# Nanobody mutations against a helix-turn-helix protein

The target was a helix-turn-helix protein from Enterobacterales, or possibly one domain of it.

Target sequence: MNLCDYLKLNNISQSDYALAAGVSQGFVSQVISGRYKPKGRNAIRWAEATNWNVTPHELNSDDYPNITDGIPKNQSVA

Starting nanobody, numbered sequentially rather than by an antibody scheme: DVQLQASGGGSVQAGGSLRLSCVASQNIDTFLLMGWYRQVPGSQRERVALITKKGTDYAGSVEGRFTISRDNAKNSIYLQMNNLKPEDSAVYYCRAVGGTSYWGQGTQVTVSS

Predicted structure:
Amino acid sequence: MNLCDYLKLNNISQSDYALAAGVSQGFVSQVISGRYKPKGRNAIRWAEATNWNVTPHELNSDDYPNITDGIPKNQSVA
Amino acid sequence: DVQLQASGGGSVQAGGSLRLSCVASQNIDTFLLMGWYRQVPGSQRERVALITKKGTDYAGSVEGRFTISRDNAKNSIYLQMNNLKPEDSAVYYCRAVGGTSYWGQGTQVTVSS
Repeated sequence: MNLCDYLKLNNISQSDYALAAGVSQGFVSQVISGRYKPKGRNAIRWAEATNWNVTPHELNSDDYPNITDGIPKNQSVA
Repeated sequence: DVQLQASGGGSVQAGGSLRLSCVASQNIDTFLLMGWYRQVPGSQRERVALITKKGTDYAGSVEGRFTISRDNAKNSIYLQMNNLKPEDSAVYYCRAVGGTSYWGQGTQVTVSS
């Protein structure tokens, strides 16, 4: 899901997310409005903060063109 | 499913202290954030304190009196409530946010003057 939908689903503010991700609220607002995309490793950090419920692809499809790009493989081998 | 077990509520006189505990059924490092909320009958649930791996935030009405903390080894968060006032009386809820929000059962805090 995109970041805006994630915040709405969980009823958390942009400032609460910013605290958890270690970024400014202003930058969160700009990402949600579509003005800016987190680049490179920053998109990974933003996605990791959501435990990958928001993916690097959903944050920056230019840097992460495939849906699973930048997500660690969560392997559970039977 | 994530389960949250809140405890530590009770009755105290104004100026007293209580410590709330919330135990999660999984590693709390996997959550975006955890926190404490409170609700009095007829009102909306309000945020009291928030904790993340990066920092904490408090409602202005409790700042300087309440302290939120976490213990990853026990999968727990705590709320130390000092200098309690009658307006702090409420049901307190623990929350964790991951892929969705999880809520514990409420624990009653009653502060008498």

All structures were computed, and every verdict on binding was a prediction drawn from a modeled interface, not a measurement.

## Candidate 1: L50K/G55R

In the binder's CDR2, L50 lay against target D16, and G55 grazed target L19. Note: L50K/G55R was expected to weaken the complex.

K50 formed a salt bridge with target D16, and R55 reached target L19 and G22. However, the binder shifted: its framework R47 lost a salt bridge to D16, and its R95 left the backbone of target N10 to pair with D16. The added charges may have displaced useful interactions.

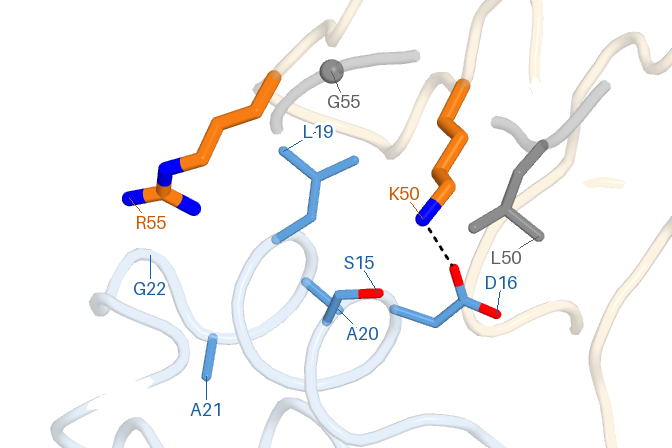
L50K/G55R, with old side chains in gray, new ones in orange, and target residues including D16, L19 and G22 in blue. Dashes in these pictures mark polar contacts in a single prediction; the text follows the consensus of the predictions, so the two can differ.

## Candidate 2: L50K/G98D

The starting design remained the template. Its L50 contacted target D16, while the backbone of G98, in CDR3, hydrogen-bonded to target Y6. The binder bearing L50K/G98D was predicted to underperform the template by a wide margin.

No reliable pose emerged. Lysine 50 had now appeared in two losing pairs, but neither isolated its effect.

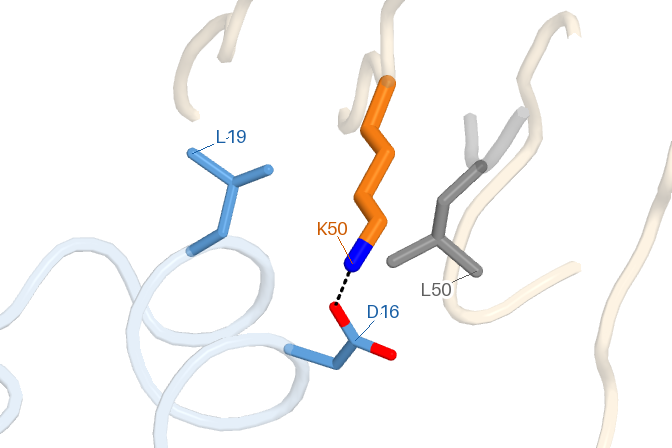
L50K beside target D16 and L19.

## Candidate 3: T52H

T52, in CDR2, rested on target L19 and A20. The T52H variant was predicted to bind much less strongly.

It could not be placed on the target with confidence. An imidazole ring may have been too bulky so close to the target helix.

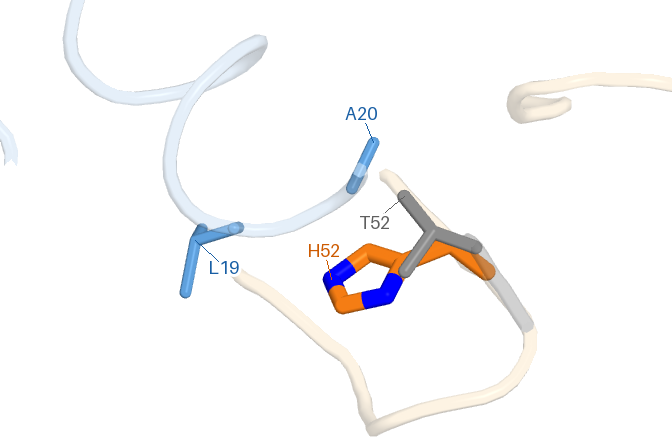
T52H with target L19 and A20.

## Candidate 4: S101K

S101, in CDR3, hydrogen-bonded through its backbone to target N10. Note: S101K was expected to weaken the complex greatly.

The pose became uncertain. Lysine could in principle have made the same backbone bond, which suggested that its length or charge was the difficulty.

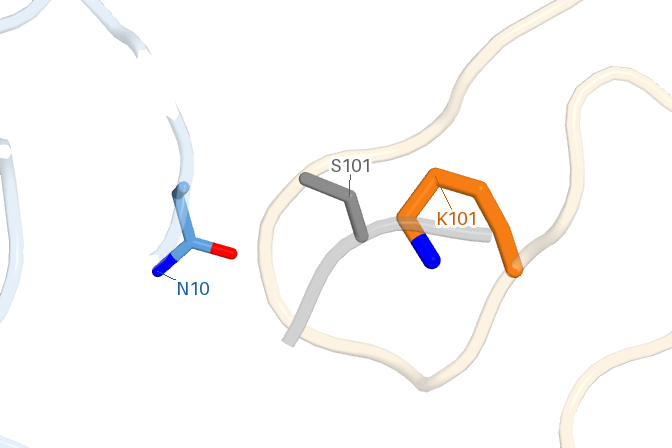
S101K near target N10, laid onto the template's pose.

## Candidate 5: T100I

T100, in CDR3, only brushed target N10. The binder bearing T100I underperformed the template in the predictions.

Isoleucine made equally marginal contact, and the bond from binder G98 to target Y6 disappeared. The mutation may have nudged the loop without finding a hydrophobic partner in return.

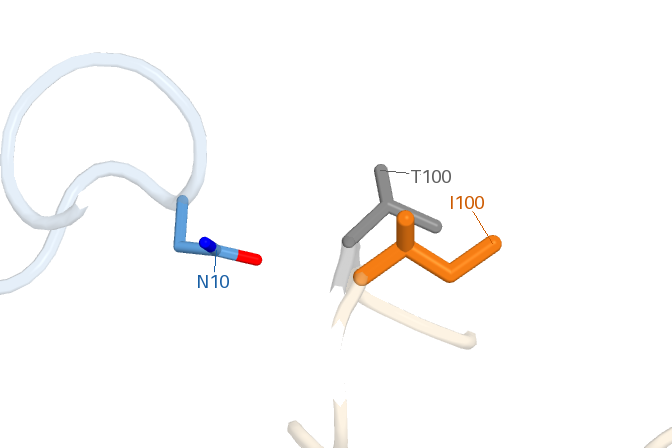
T100I next to target N10.

## Candidate 6: S101N

Asparagine replaced the CDR3 serine whose backbone bonded to target N10. As modeled, the S101N variant probably bound less strongly.

N101 kept that bond and packed against N10, while binder R95 and T100 gained hydrogen bonds to target N11 and N10, respectively. Binder L32 and G98, however, both lost their interactions with target Y6, which seemed to outweigh the gains.

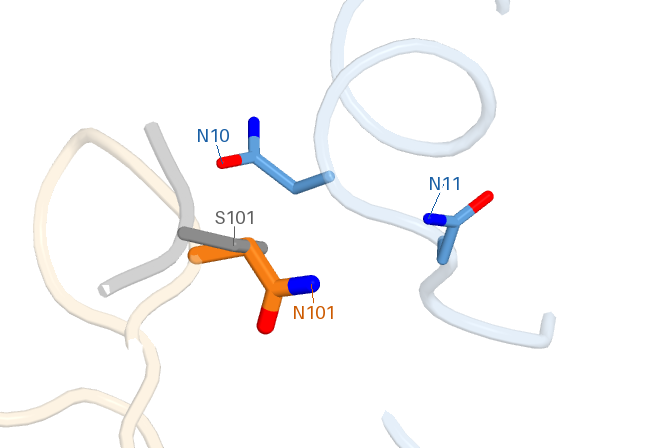
S101N with target N10 and N11.

## Candidate 7: L32Y

L32, in CDR1, nestled among target Y6, Y17, A20 and A49. Note: L32Y was expected to destabilize the complex severely.

No dependable binding geometry was found. This patch of rings and methyl groups suited leucine and probably lacked room for a larger, rigid side chain with a polar tip.

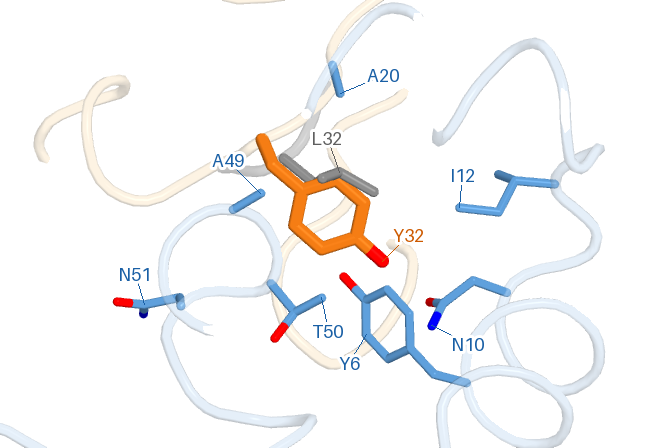
L32Y overlaid on the template's pose, among target residues including Y6, I12, A20 and A49.

## Candidate 8: D57K

D57, in CDR2, made only glancing contact with target L19. The binder bearing D57K was predicted to outperform the template by a large margin and became the new template.

K57 formed a salt bridge with target D16, hydrogen-bonded to S15 and lay along L19. Binder K54 also gained contact with target G22. The charge reversal plausibly turned repulsion from D16 into attraction, while lysine's methylene groups offered L19 a nonpolar surface.

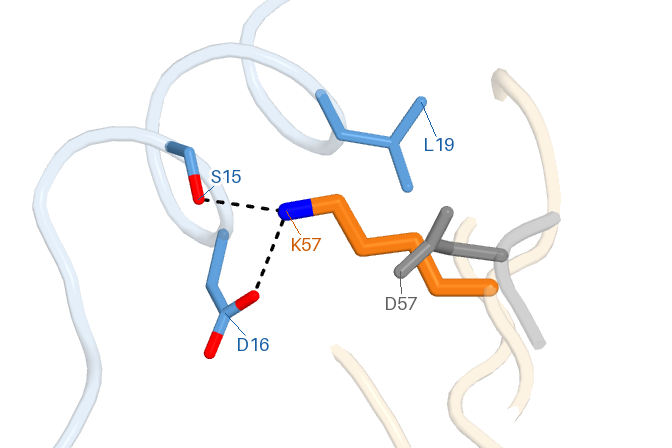
D57K with target S15, D16 and L19.

## Candidate 9: R95H/G98D

In CDR3 of the D57K template, R95 hydrogen-bonded to the backbone of target N10, and the G98 backbone bonded to target Y6. The R95H/G98D variant was computed to bind far less strongly.

Both bonds were lost, as was one from binder S101 to N10. H95 hardly reached N10, and D98 skimmed target Y6, T50, N51 and N53. Histidine may have been too short, or the loop may have needed glycine's flexibility; the pair could not separate these explanations.

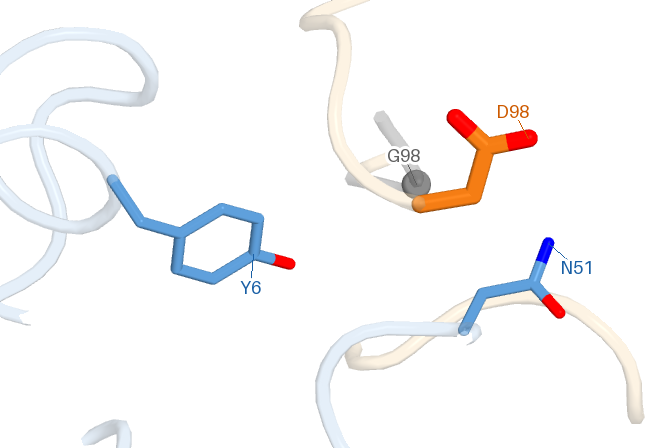
G98D near target Y6 and N51.

## Candidate 10: T30V/S101T

T30, in CDR1, grazed target N51, while S101 in this template bonded to target N10 through both backbone and side chain. Note: T30V/S101T was expected to strengthen the complex. Both mutations were carried forward.

V30 packed against the target's terminal A78, and T101 preserved the N10 bonds, consistent with its retained hydroxyl. Binder V97 gained contact with target I12, and binder G99 formed a backbone-to-backbone hydrogen bond with A78. Added nonpolar packing may have helped, although neither mutation was tested alone.

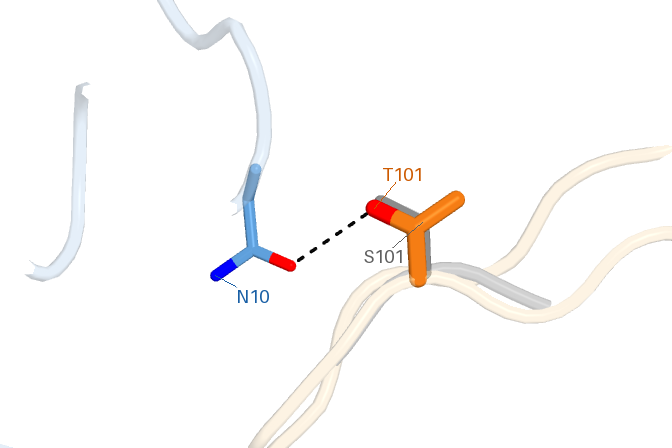
S101T beside target N10.

## Candidate 11: L32I/T52K

Binder L32 contacted target Y6, Y17, A20 and A49, and binder T52 covered target L19 and A20. In the predictions, the binder bearing L32I/T52K fell far short of the template.

The pose moved. I32 met target I12, A20, A49 and T50 but neither tyrosine, and K52 retained only A20. Binder R47 and L50 slid from target D16 to L19, breaking the R47 salt bridge, while binder V30 traded target A78 for N51. Either isoleucine's different branching or lysine's length could have driven the shift.

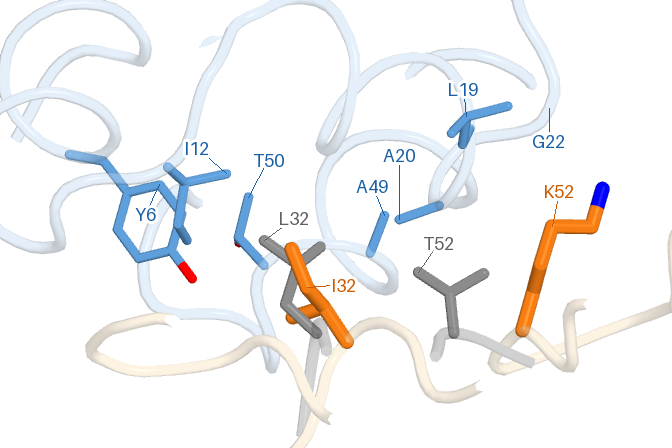
L32I/T52K among target residues including Y6, I12, L19, A20 and A49.

## Candidate 12: T52V

Binder T52, seated on target L19 and A20, had its hydroxyl exchanged for a methyl group. According to the model, the T52V variant probably bound much less strongly.

Valine touched the same residues, so the contacts did not explain the result. Since the side chains were similar in size, the hydroxyl may have mattered, perhaps for the shape of CDR2.

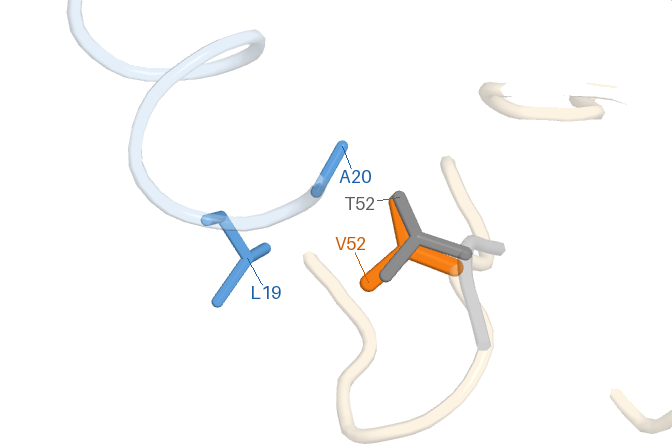
T52V against target L19 and A20.

## Candidate 13: G99R

G99, in CDR3, shared a backbone-to-backbone hydrogen bond with target A78. Note: G99R was expected to strengthen the complex, and it joined the template.

R99 gave up that bond, but packed against target M1 and N53 and bonded through its backbone to target N10. No salt bridge appeared, so the benefit may have come from arginine's reach and the new backbone contact more than from its charge.

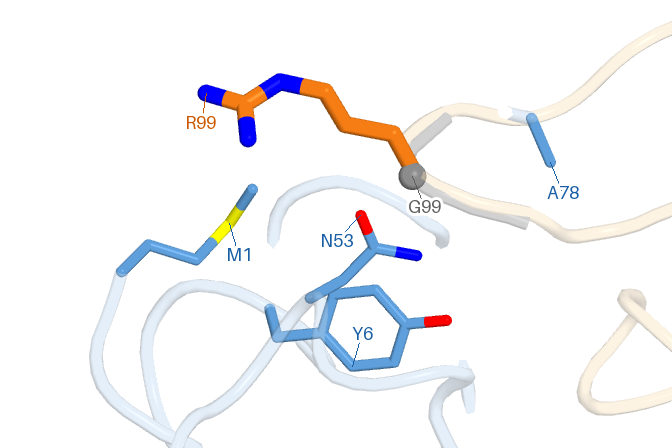
G99R with target M1, Y6, N53 and A78.

## Candidate 14: T100I

With arginine now beside it, binder T100 lightly touched target L9 and N10. The binder bearing T100I was predicted to perform like the template, and the mutation was not kept.

I100 stayed at the fringe of both residues. Unlike in candidate 5, no bond to target Y6 was lost, suggesting that this mutation's cost depended on the surrounding sequence.

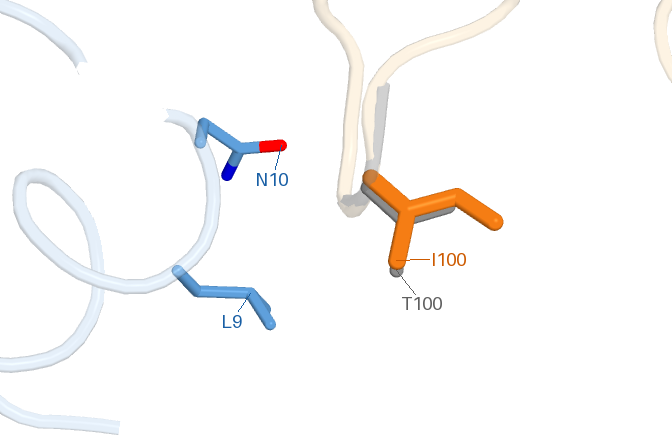
T100I near target L9 and N10.

## Candidate 15: L32R/T100D

Binder L32 was by now surrounded by target Y6, I12, Y17, A20, A49 and T50, whereas T100 grazed target L9 and N10. The L32R/T100D variant was predicted to bind far more weakly.

The complex could not be modeled reliably. Burying arginine's charge in a largely nonpolar pocket was a likely cause, though the aspartate could also have contributed.

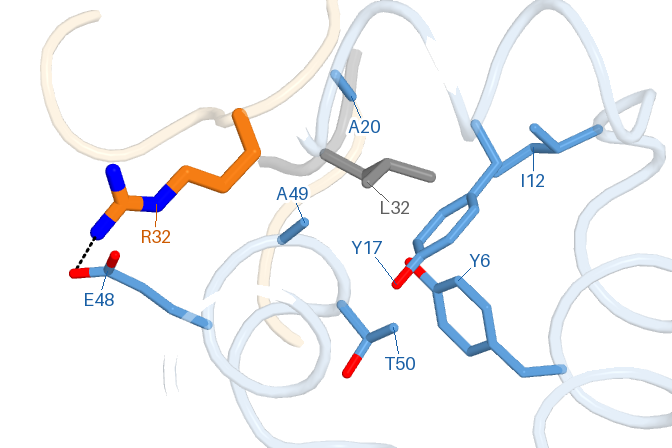
L32R among target residues including Y6, I12, Y17, A20 and A49.

## Candidate 16: K57R/T100Y

Binder K57 engaged target S15, D16 and L19, and binder T100 sat at the edge of target L9 and N10. Note: K57R/T100Y was expected to leave the strength of the complex about unchanged, and the template was retained.

R57 reproduced lysine's interactions and added a hydrogen bond to the S15 backbone, while Y100 leaned on L9. The extra contacts brought no clear gain. Either long, positive side chain seemed to suit position 57, unless the two mutations offset each other.

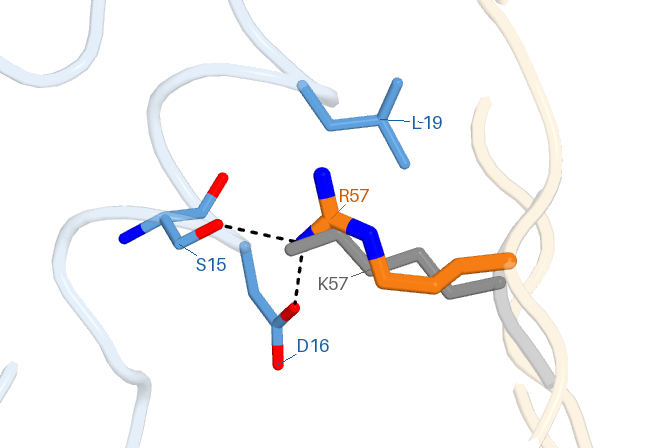
K57R with target S15, D16 and L19.

## Candidate 17: T52D/Y102R

Binder T52 lay on target L19 and A20, and Y102, in CDR3, scarcely met target A78. The binder bearing T52D/Y102R was predicted to underperform the template badly.

No trustworthy pose remained. Aspartate would have put a negative charge against nonpolar residues, a helical turn from target D16, but an effect of Y102R could not be excluded.

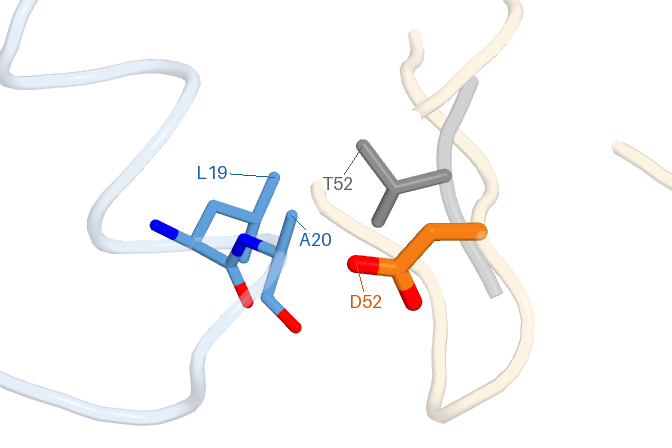
T52D beside target L19 and A20.

## T30V/D57K/G99R/S101T and the target's preferences

The best design carried T30V/D57K/G99R/S101T. Its interface was modeled with confidence, and it was predicted to bind far better than the starting nanobody.

Final sequence: DVQLQASGGGSVQAGGSLRLSCVASQNIDVFLLMGWYRQVPGSQRERVALITKKGTKYAGSVEGRFTISRDNAKNSIYLQMNNLKPEDSAVYYCRAVGRTTYWGQGTQVTVSS

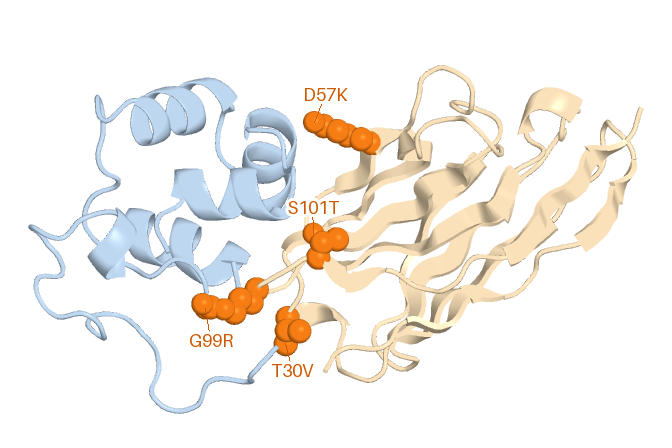
The final complex, with the target in pale blue, the binder in pale orange and the side chains that differ from the start as orange spheres.

The predictions favored leucine at binder position 32, in the pocket lined by target Y6, I12, Y17, A20, A49 and T50, and threonine at 52, against target L19 and A20. Nearby, they favored a long, positive side chain at 57, joining binder R47 and L50 around target D16.

In CDR3, they favored keeping R95, V97 and a small hydroxyl-bearing residue at 101 against target N10, with the G98 backbone bonded to target Y6. Arginine at 99 extended the interface to target M1 and N53. Valine at CDR1 position 30, supported only in combination with T101, contacted target N51 and A78. Binder position 100 offered no clear gain.

The predictions argued against replacing binder L32 or T52, even with close relatives, and against lysine or asparagine at 101. L50K, G55R, R95H and G98D were also disfavored, though only within pairs. New contacts generally did not pay when they cost the binder its existing hold on target Y6 or D16.